The starting design was a 72-residue minibinder, modelled with its β-strands and their adjoining loops lying against a calcineurin-like phosphoesterase domain-containing protein from Chloroflexota.

Target: MRILVISDVHANYEALEAVLADAGAVDAAWCLGDIVGYGPDPNLCVDTVRALPNLTCLLGNHDVAMLGRMPLSAFNGEARRSLDMQSRVMSADNVDFLRSLPENAQTRGEATLAHGSPRDPIWEYMLNTLAARLNFDHFETPFCFVGHTHLQGLFQFNEEKNRVTMETPRAGVALHMKPRAIFNPGSVGQPRDRDPRAAYAIFDPEARTWEPRRVGYDIPAVQKRIRALGLPEKHALRIGEGW

Starting design: VDIELVKERLRKYFSDRGKTVTSFIELKSPNMLVVNYTDKGEPGVAQGFIYSDPDQPDDVFTLMIIDSNDFI

Folding the sequences together gives this model.
Amino acid sequence: MRILVISDVHANYEALEAVLADAGAVDAAWCLGDIVGYGPDPNLCVDTVRALPNLTCLLGNHDVAMLGRMPLSAFNGEARRSLDMQSRVMSADNVDFLRSLPENAQTRGEATLAHGSPRDPIWEYMLNTLAARLNFDHFETPFCFVGHTHLQGLFQFNEEKNRVTMETPRAGVALHMKPRAIFNPGSVGQPRDRDPRAAYAIFDPEARTWEPRRVGYDIPAVQKRIRALGLPEKHALRIGEGW
Amino acid sequence: VDIELVKERLRKYFSDRGKTVTSFIELKSPNMLVVNYTDKGEPGVAQGFIYSDPDQPDDVFTLMIIDSNDFI
């Protein structure tokens, strides 16, 4: 069974389309949130995600802000401006779809899914072993999948030593998943690890394998759209360099 | 955890870096605060994430600070 795991799409339709083409046929899709924010194509991205097979989808902090459920003053000026501009073009049907999605952590088989973390689903960044260690107390499943940092990652818990280790798994190599662990597929639309290629993962729940992946896409086309729409120049620059 | 002590540490953290906290936002998340600040007249936003052990005193906690203006 092949499950597409994506996060932090951020209205980057060309990146999302490249991910789907690279993944090929999948049996299900799990989207960890942040479909909107930053990028130029929020409706195309929502349309595409909602059409994925056997979808599980969460809200991220940008999605929650799009729904008016938090003040935009919680975001920096560029992120705030892109959310404001995107809200003006979102179709009512796509807003209704986002409104139907959960903010809280969701359990699917052997995995707990959260945008940020099970401890703080909307905002917490799983960036270090301290955050990860605390979060191992906030889910019961063998595995947990998180986004939000835009960084591909693996946090492995050694229960005997009460210690968490952190690593960046090698893209294109399927890992055998060892309980208990937390995985991050990275960002489809705005990678922050100095690799501008779209990031995602393939999860096989039967084999317990996690395969992080990177795929190139037409970055110049997305940059041109960002600039043509008058979105912040910083958003165009960042997708070119992956930071 | 004593939230007023968290705010005091956040004010000191930013003050030590030449930045002035202008407000805190308490969202639905009990484990973090949004911090609005100014840096030489320019606005900035950060998040302070709180890590504590409930078996420890309210003044024993660790903060992880993500500054959206530095991170972005």
């Amino acid at each position: 069974m092949r499950i597409l795991v994506i996060s932090d799409v951020h209205a980057n339709y060309e990146a999302l389309e490249a991910v789907l083409a690279d993944a090929g046929a999948v049996d299900a899709a799990w989207c960890l949130g942040d479909i909107v924010g930053y990028g130029p194509d929020p409706n195309l991205c929502v349309d595409t995600v909602r059409a994925l097979p056997n979808l599980t989808c969460l809200l991220g902090n940008h999605d929650v802000a799009m729904l008016g459920r938090m003040p935009l003053s919680a975001f920096n000026g560029e992120a705030r401006r892109s959310l404001d501009m995107q809200s003006r073009v979102m179709s009512a049907d796509n807003v209704d779809f986002l409104r139907s999605l959960p903010e809280n952590a969701q359990t699917r088989g052997e995995a707990t899914l959260a945008h940020g973390s099970p401890r703080d689903p909307i905002w917490e960044y799983m960036l270090n072993t301290l955050a990860a260690r605390l979060n191992f107390d906030h889910f019961e499943t063998p595995f947990c999948f998180v986004g939000h940092t835009h960084l591909q990652g693996l946090f492995q818990f050694n229960e005997e030593k009460n210690r968490v280790t952190m690593e960046t798994p090698r893209a294109g190599v399927a890992l055998h998943m060892k309980p208990r662990a937390i995985f991050n597929p990275g960002s489809v639309g705005q990678p922050r690890d100095r690799d501008p290629r779209a990031a995602y993962a393939i999860f096989d729940p039967e084999a317990r394998t996690w395969e992080p992946r990177r795929v190139g896409y037409d970055i110049p086309a997305v940059q041109k759209r960002i600039r043509a729409l008058g979105l912040p120049e910083k958003h165009a620059l960042r997708i070119g360099e992956g930071w | 955890v004593d939230i007023e002590l968290v705010k005091e540490r956040l004010r000191k953290y930013f003050s030590d870096r030449g930045k002035t906290v202008t407000s805190f936002i308490e969202l639905k998340s009990p484990n973090m605060l949004v911090v609005n600040y100014t840096d030489k007249g320019e606005p900035g936003v950060a998040q302070g994430f709180i890590y504590s052990d409930p078996d420890q005193p309210d003044d024993v906690f660790t903060l992880m600070i993500i500054d959206s203006n530095d991170f972005i």

All structures and binding outcomes described here were computed, and none was measured.

Binder residues L27, M32, Q47, F49 and I66 gathered around the target loop W123–E124–Y125. To one side, the binder's I25, V34, V45 and S68 covered the target stretch from P71 to N76. Binder S29 hydrogen-bonded to target D120, while N31 and the backbone of I50 bonded to target R119. Binder Y51 lay against the target helix carrying L130, A131 and L134, and the terminal I72 reached target K234 and R238. Each trial was made from, and compared with, the reference, meaning the best design up to that point.

Trial 1, V45S+T62I+F71D, gave a large predicted loss. Binder V45 had rested on target F75 and N76, whereas serine only grazed S73. D71 formed a salt bridge with target K234, and position 62 made no lasting contact with either side chain. Binder Y51 also lost target R119 and E124, while L63 gained L130 and L134. Losing the nonpolar cover over F75 may have mattered, but V45S was not tested alone.

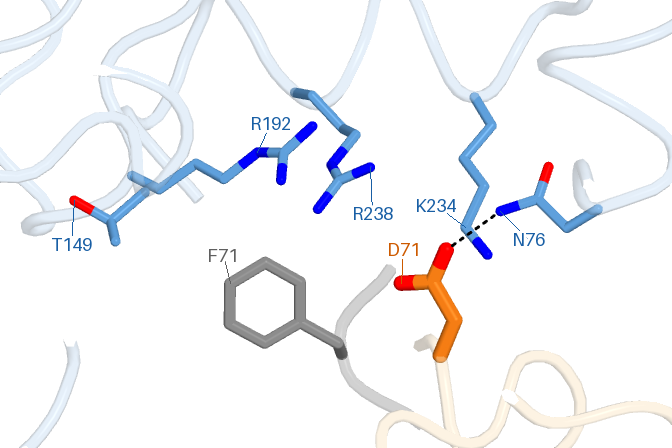
F71D with target N76, T149, R192, K234 and R238; the old side chain is gray, the new one orange and the target residues blue. Only one of the repeated predictions is pictured each time, with dashes for its possible hydrogen bonds; the text counts only contacts that most of the models share.

In trial 2, S29N+F49L, predicted affinity fell sharply. Binder S29 had bonded to target D120, and F49 had spanned W123, E124 and Y125. The variant could not be placed reliably on the target, so its contacts and each mutation's share of the loss were unknown.

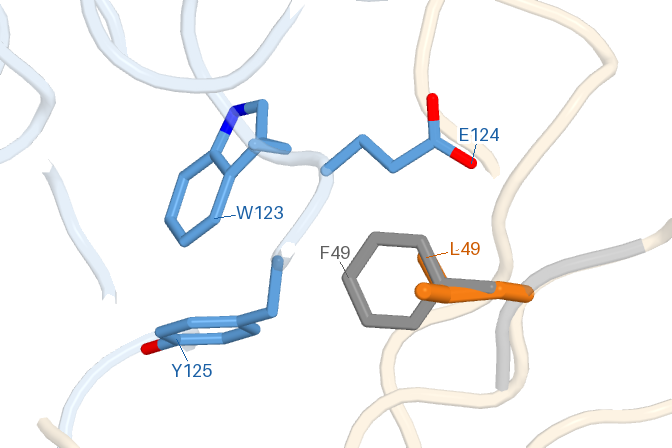
F49L with target W123, E124 and Y125.

K28Y+I50Q+I72Y, in trial 3, was predicted to be very harmful. In the reference, binder K28 brushed target E103, the I50 backbone bonded to R119, and I72 met K234 and R238. This variant also lacked a trustworthy binding geometry, leaving no new contacts to explain the result.

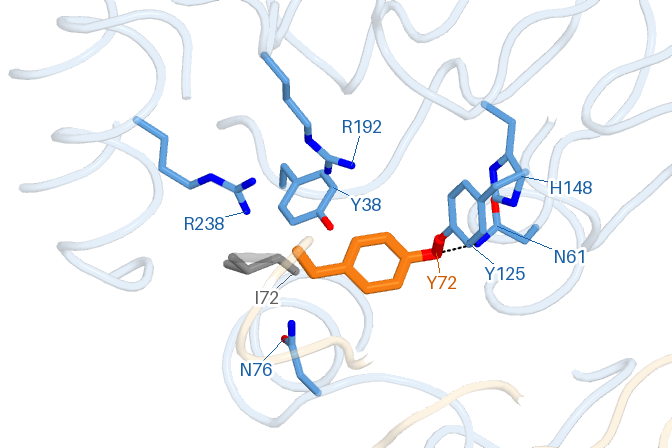
I72Y with nearby target residues, including Y125, R192 and R238.

Trial 4 introduced M32I+F71N and was predicted to diminish binding greatly. Binder I32 still touched target W123, as methionine had, while N71 gave up the phenylalanine's faint contacts with T149, R192 and R238. New hydrogen bonds appeared elsewhere, but binder V45 came away from target F75 and N76. That echoed trial 1 and suggested that this patch mattered, although both trials also made position 71 polar.

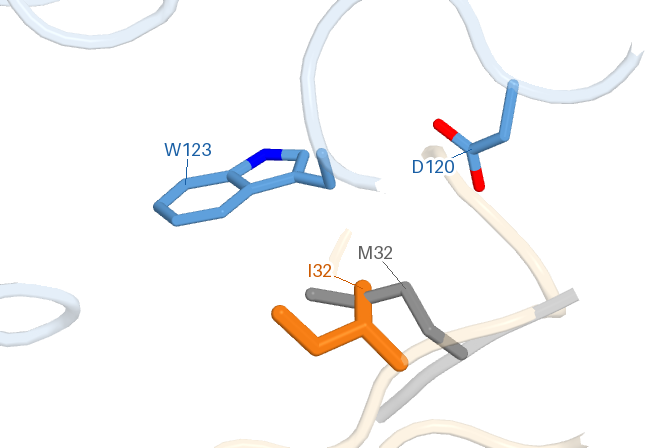
M32I with target D120 and W123.

Trial 5, D53W+D70E+F71W, brought a predicted gain. Binder D53 had made no stable contact, but W53 reached L130 and L134 on the target helix, whose leucines suit a broad aromatic ring. W71 settled against target W243, and position 70 stayed off the interface. Added nonpolar burial was a plausible cause, though neither tryptophan could be credited separately. Binder Y51 exchanged its contacts with target R119 and E124 for a hydrogen bond to N128. This design became the reference.

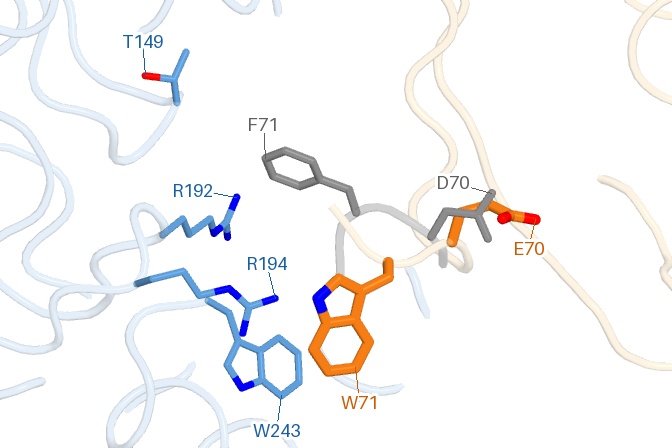
D70E+F71W with target T149, R192, R194 and W243.

With F49Q in trial 6, predicted affinity rose. Glutamine left target W123 but stayed against E124 and Y125, and it hydrogen-bonded to the Y125 backbone, which a phenylalanine side chain cannot do. Nearby, binder Q47 gained a bond to the backbone of target W123. The loop's backbone thus seemed to reward polar partners, despite its aromatic side chains. F49Q was carried forward.

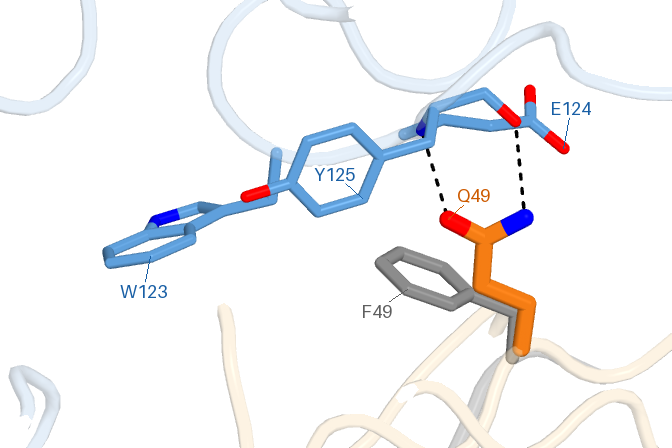
F49Q with target W123, E124 and Y125.

S52N, in trial 7, was predicted to be harmless, with no clear benefit. Serine and asparagine alike only skimmed target L134, consistent with a position at the rim of the interface. The reference kept S52.

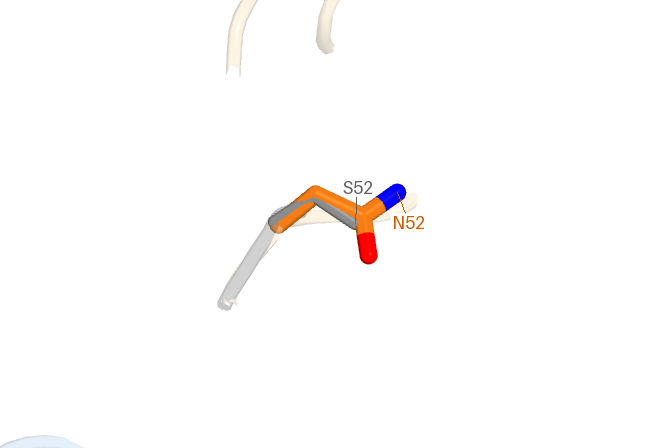
S52N, with no target residue near enough to be drawn.

Trial 8 tested I66A, which was predicted to diminish binding. Alanine still contacted target Y125, but presumably covered less of the ring than isoleucine had. Other contacts shifted too: binder I25 lost target P71, and binder Y51 moved from N128 back to R119 and E124. I66 was retained.

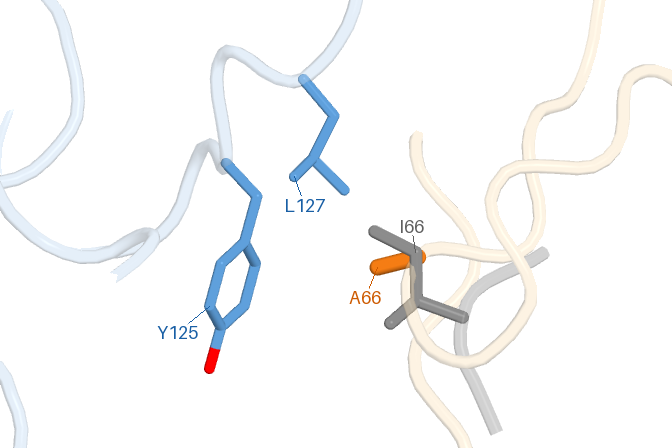
I66A with target Y125 and L127.

For N36S+Q47D+S52A in trial 9, the predicted loss was large. Binder Q47 had lain against target W123 and Y125 and bonded to the W123 backbone. The shorter, charged aspartate bonded to Y125 but no longer reached W123. S36 lost a glancing contact with target S73, A52 remained marginal, and the salt bridge from binder K28 to target E103 disappeared. Q47D was a likely contributor, but was not isolated.

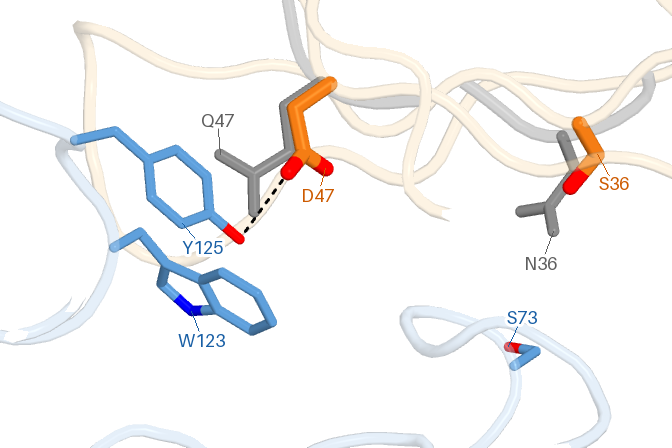
N36S+Q47D with target S73, W123 and Y125.

Trial 10, M32F, was predicted to be harmful. Methionine had touched target D120 and W123, whereas phenylalanine touched W123 and E124. Binder N31 and Q47 lost their bonds to the target backbone, and the K28 salt bridge broke. The rigid, bulkier ring may have displaced these polar neighbours.

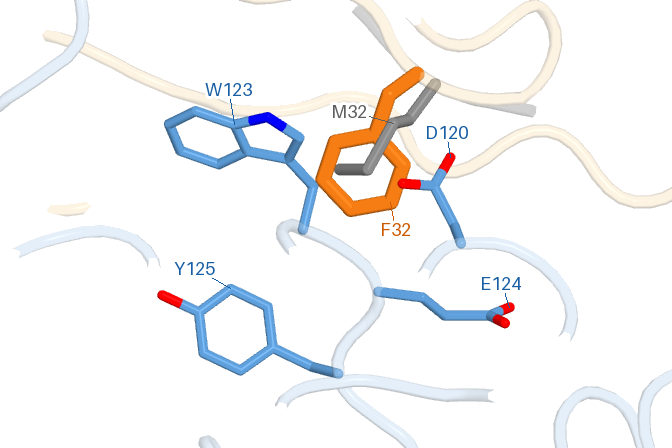
M32F with target D120, W123, E124 and Y125.

With Q47L in trial 11, predicted affinity fell. Leucine kept the contact with target Y125 but lost W123, including the backbone hydrogen bond, and binder N31 lost its bond to the backbone of target R119. Since aspartate had also let go of W123, position 47 appeared to need both the reach and the amide of glutamine.

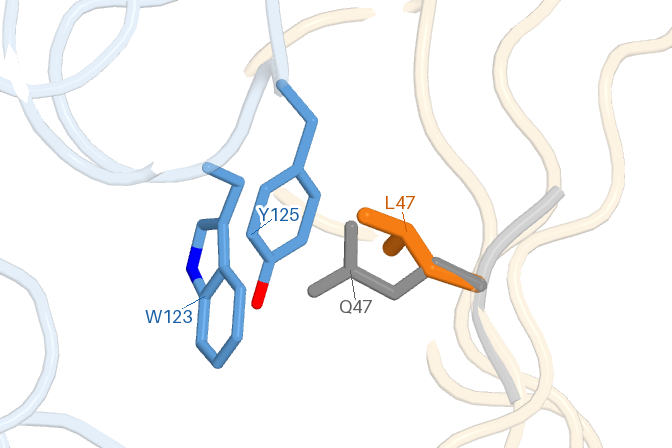
Q47L with target W123 and Y125.

Trial 12 combined V45I+Q49R+Y51H, for a large predicted loss. Binder R49 formed salt bridges with target D120 and E124, but gave up the Y125 backbone bond and sat near the positive charge of target R119. H51 retained only L134, where tyrosine had also engaged target N128, L130 and A131. I45 kept valine's contacts and added target A74. Charge repulsion, the missing bonds or thinner coverage of the helix could each have contributed.

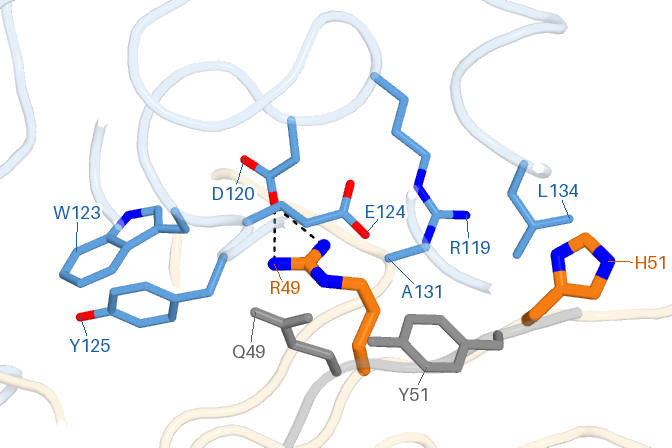
Q49R+Y51H with target residues including R119, D120, E124, Y125 and L134.

M64D, in trial 13, left predicted affinity about the same. Methionine's contact with target L127 gave way to a hydrogen bond from aspartate to N128, while binder Y51 lost its own bond to that residue. The exchange seemed roughly even, and the reference kept M64.

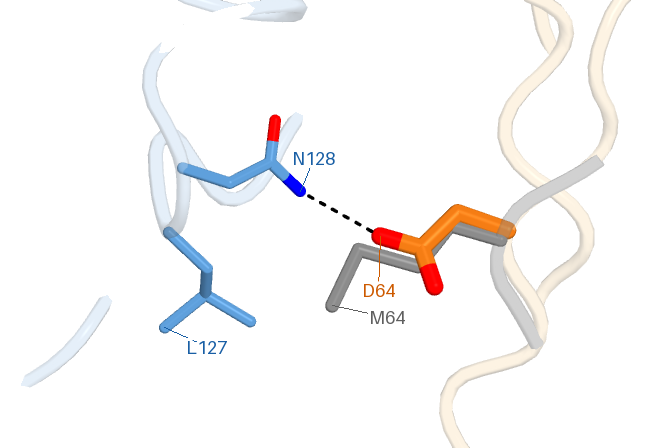
M64D with target L127 and N128.

Trial 14, N31Y+M32N, was predicted to boost binding. Binder Y31 gave up asparagine's hydrogen bonds to target R119, but still lay along that arginine and extended to H138. N32 left target W123, bonding to D120 and touching E124, and binder S29 gained a bond to the R119 backbone. A small amide may have suited this acidic spot better than methionine, isoleucine or phenylalanine, although its effect could not be separated from that of Y31. Both mutations entered the reference.

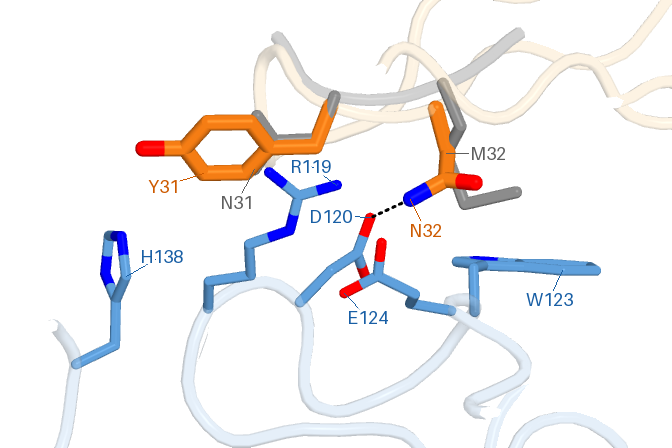
N31Y+M32N with target R119, D120, W123, E124 and H138.

In trial 15, I72Y was predicted to be neutral. Tyrosine preserved isoleucine's contact with target Y125 and lost R192, while its backbone bonded to R238. This tolerance hinted that the loss in trial 3 involved K28Y or I50Q, though the surrounding design had since changed. I72 stayed.

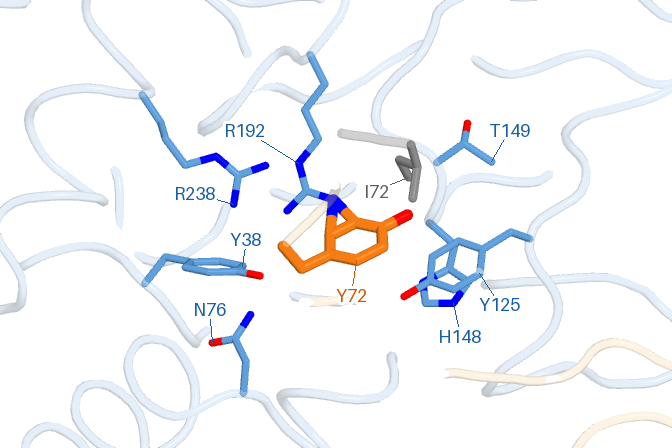
I72Y, with the old binder laid onto the new pose, among target residues including Y125, R192 and R238.

The best design overall was that of trial 14, carrying N31Y+M32N+F49Q+D53W+D70E+F71W. It showed a large predicted gain over the start, and its interface was modelled with confidence.

Final design: VDIELVKERLRKYFSDRGKTVTSFIELKSPYNLVVNYTDKGEPGVAQGQIYSWPDQPDDVFTLMIIDSNEWI

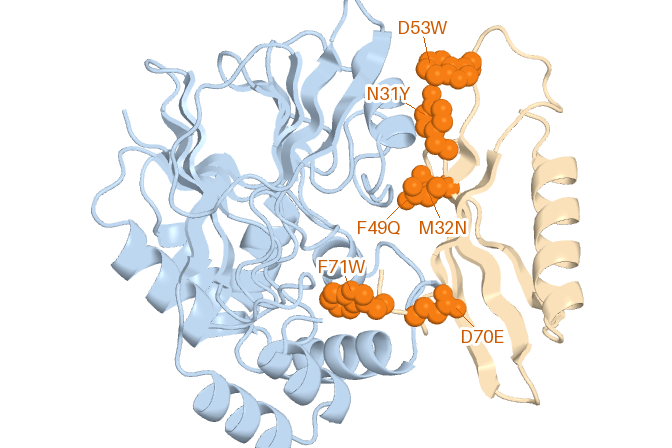
The whole final complex, with the target pale blue, the binder pale orange and the side chains that differ from the start as orange spheres.

Taken together, the predictions favored a binder that met the target's W123–Y125 loop with both hydrogen bonds and nonpolar cover. Glutamines at binder positions 47 and 49 engaged the loop's backbone, and isoleucine served better than alanine at 66. Around target R119 and D120, the favored arrangement was binder S29, the I50 backbone, and an aromatic residue at 31 paired with a small amide at 32. On the flanks, aliphatic I25, V34 and V45 covered the target's P71–N76 stretch, while aromatic Y51 and W53 covered the helix around L134, though support for these came only from contacts and combined mutations.

The predictions argued against shrinking binder position 66, placing phenylalanine at 32 or replacing the amide at 47. Less directly, they disfavored serine at 45, arginine at 49 and histidine at 51, and new salt bridges did not rescue variants that lost other contacts. Positions 52, 64 and 72 tolerated the single mutations tried, without a predicted gain.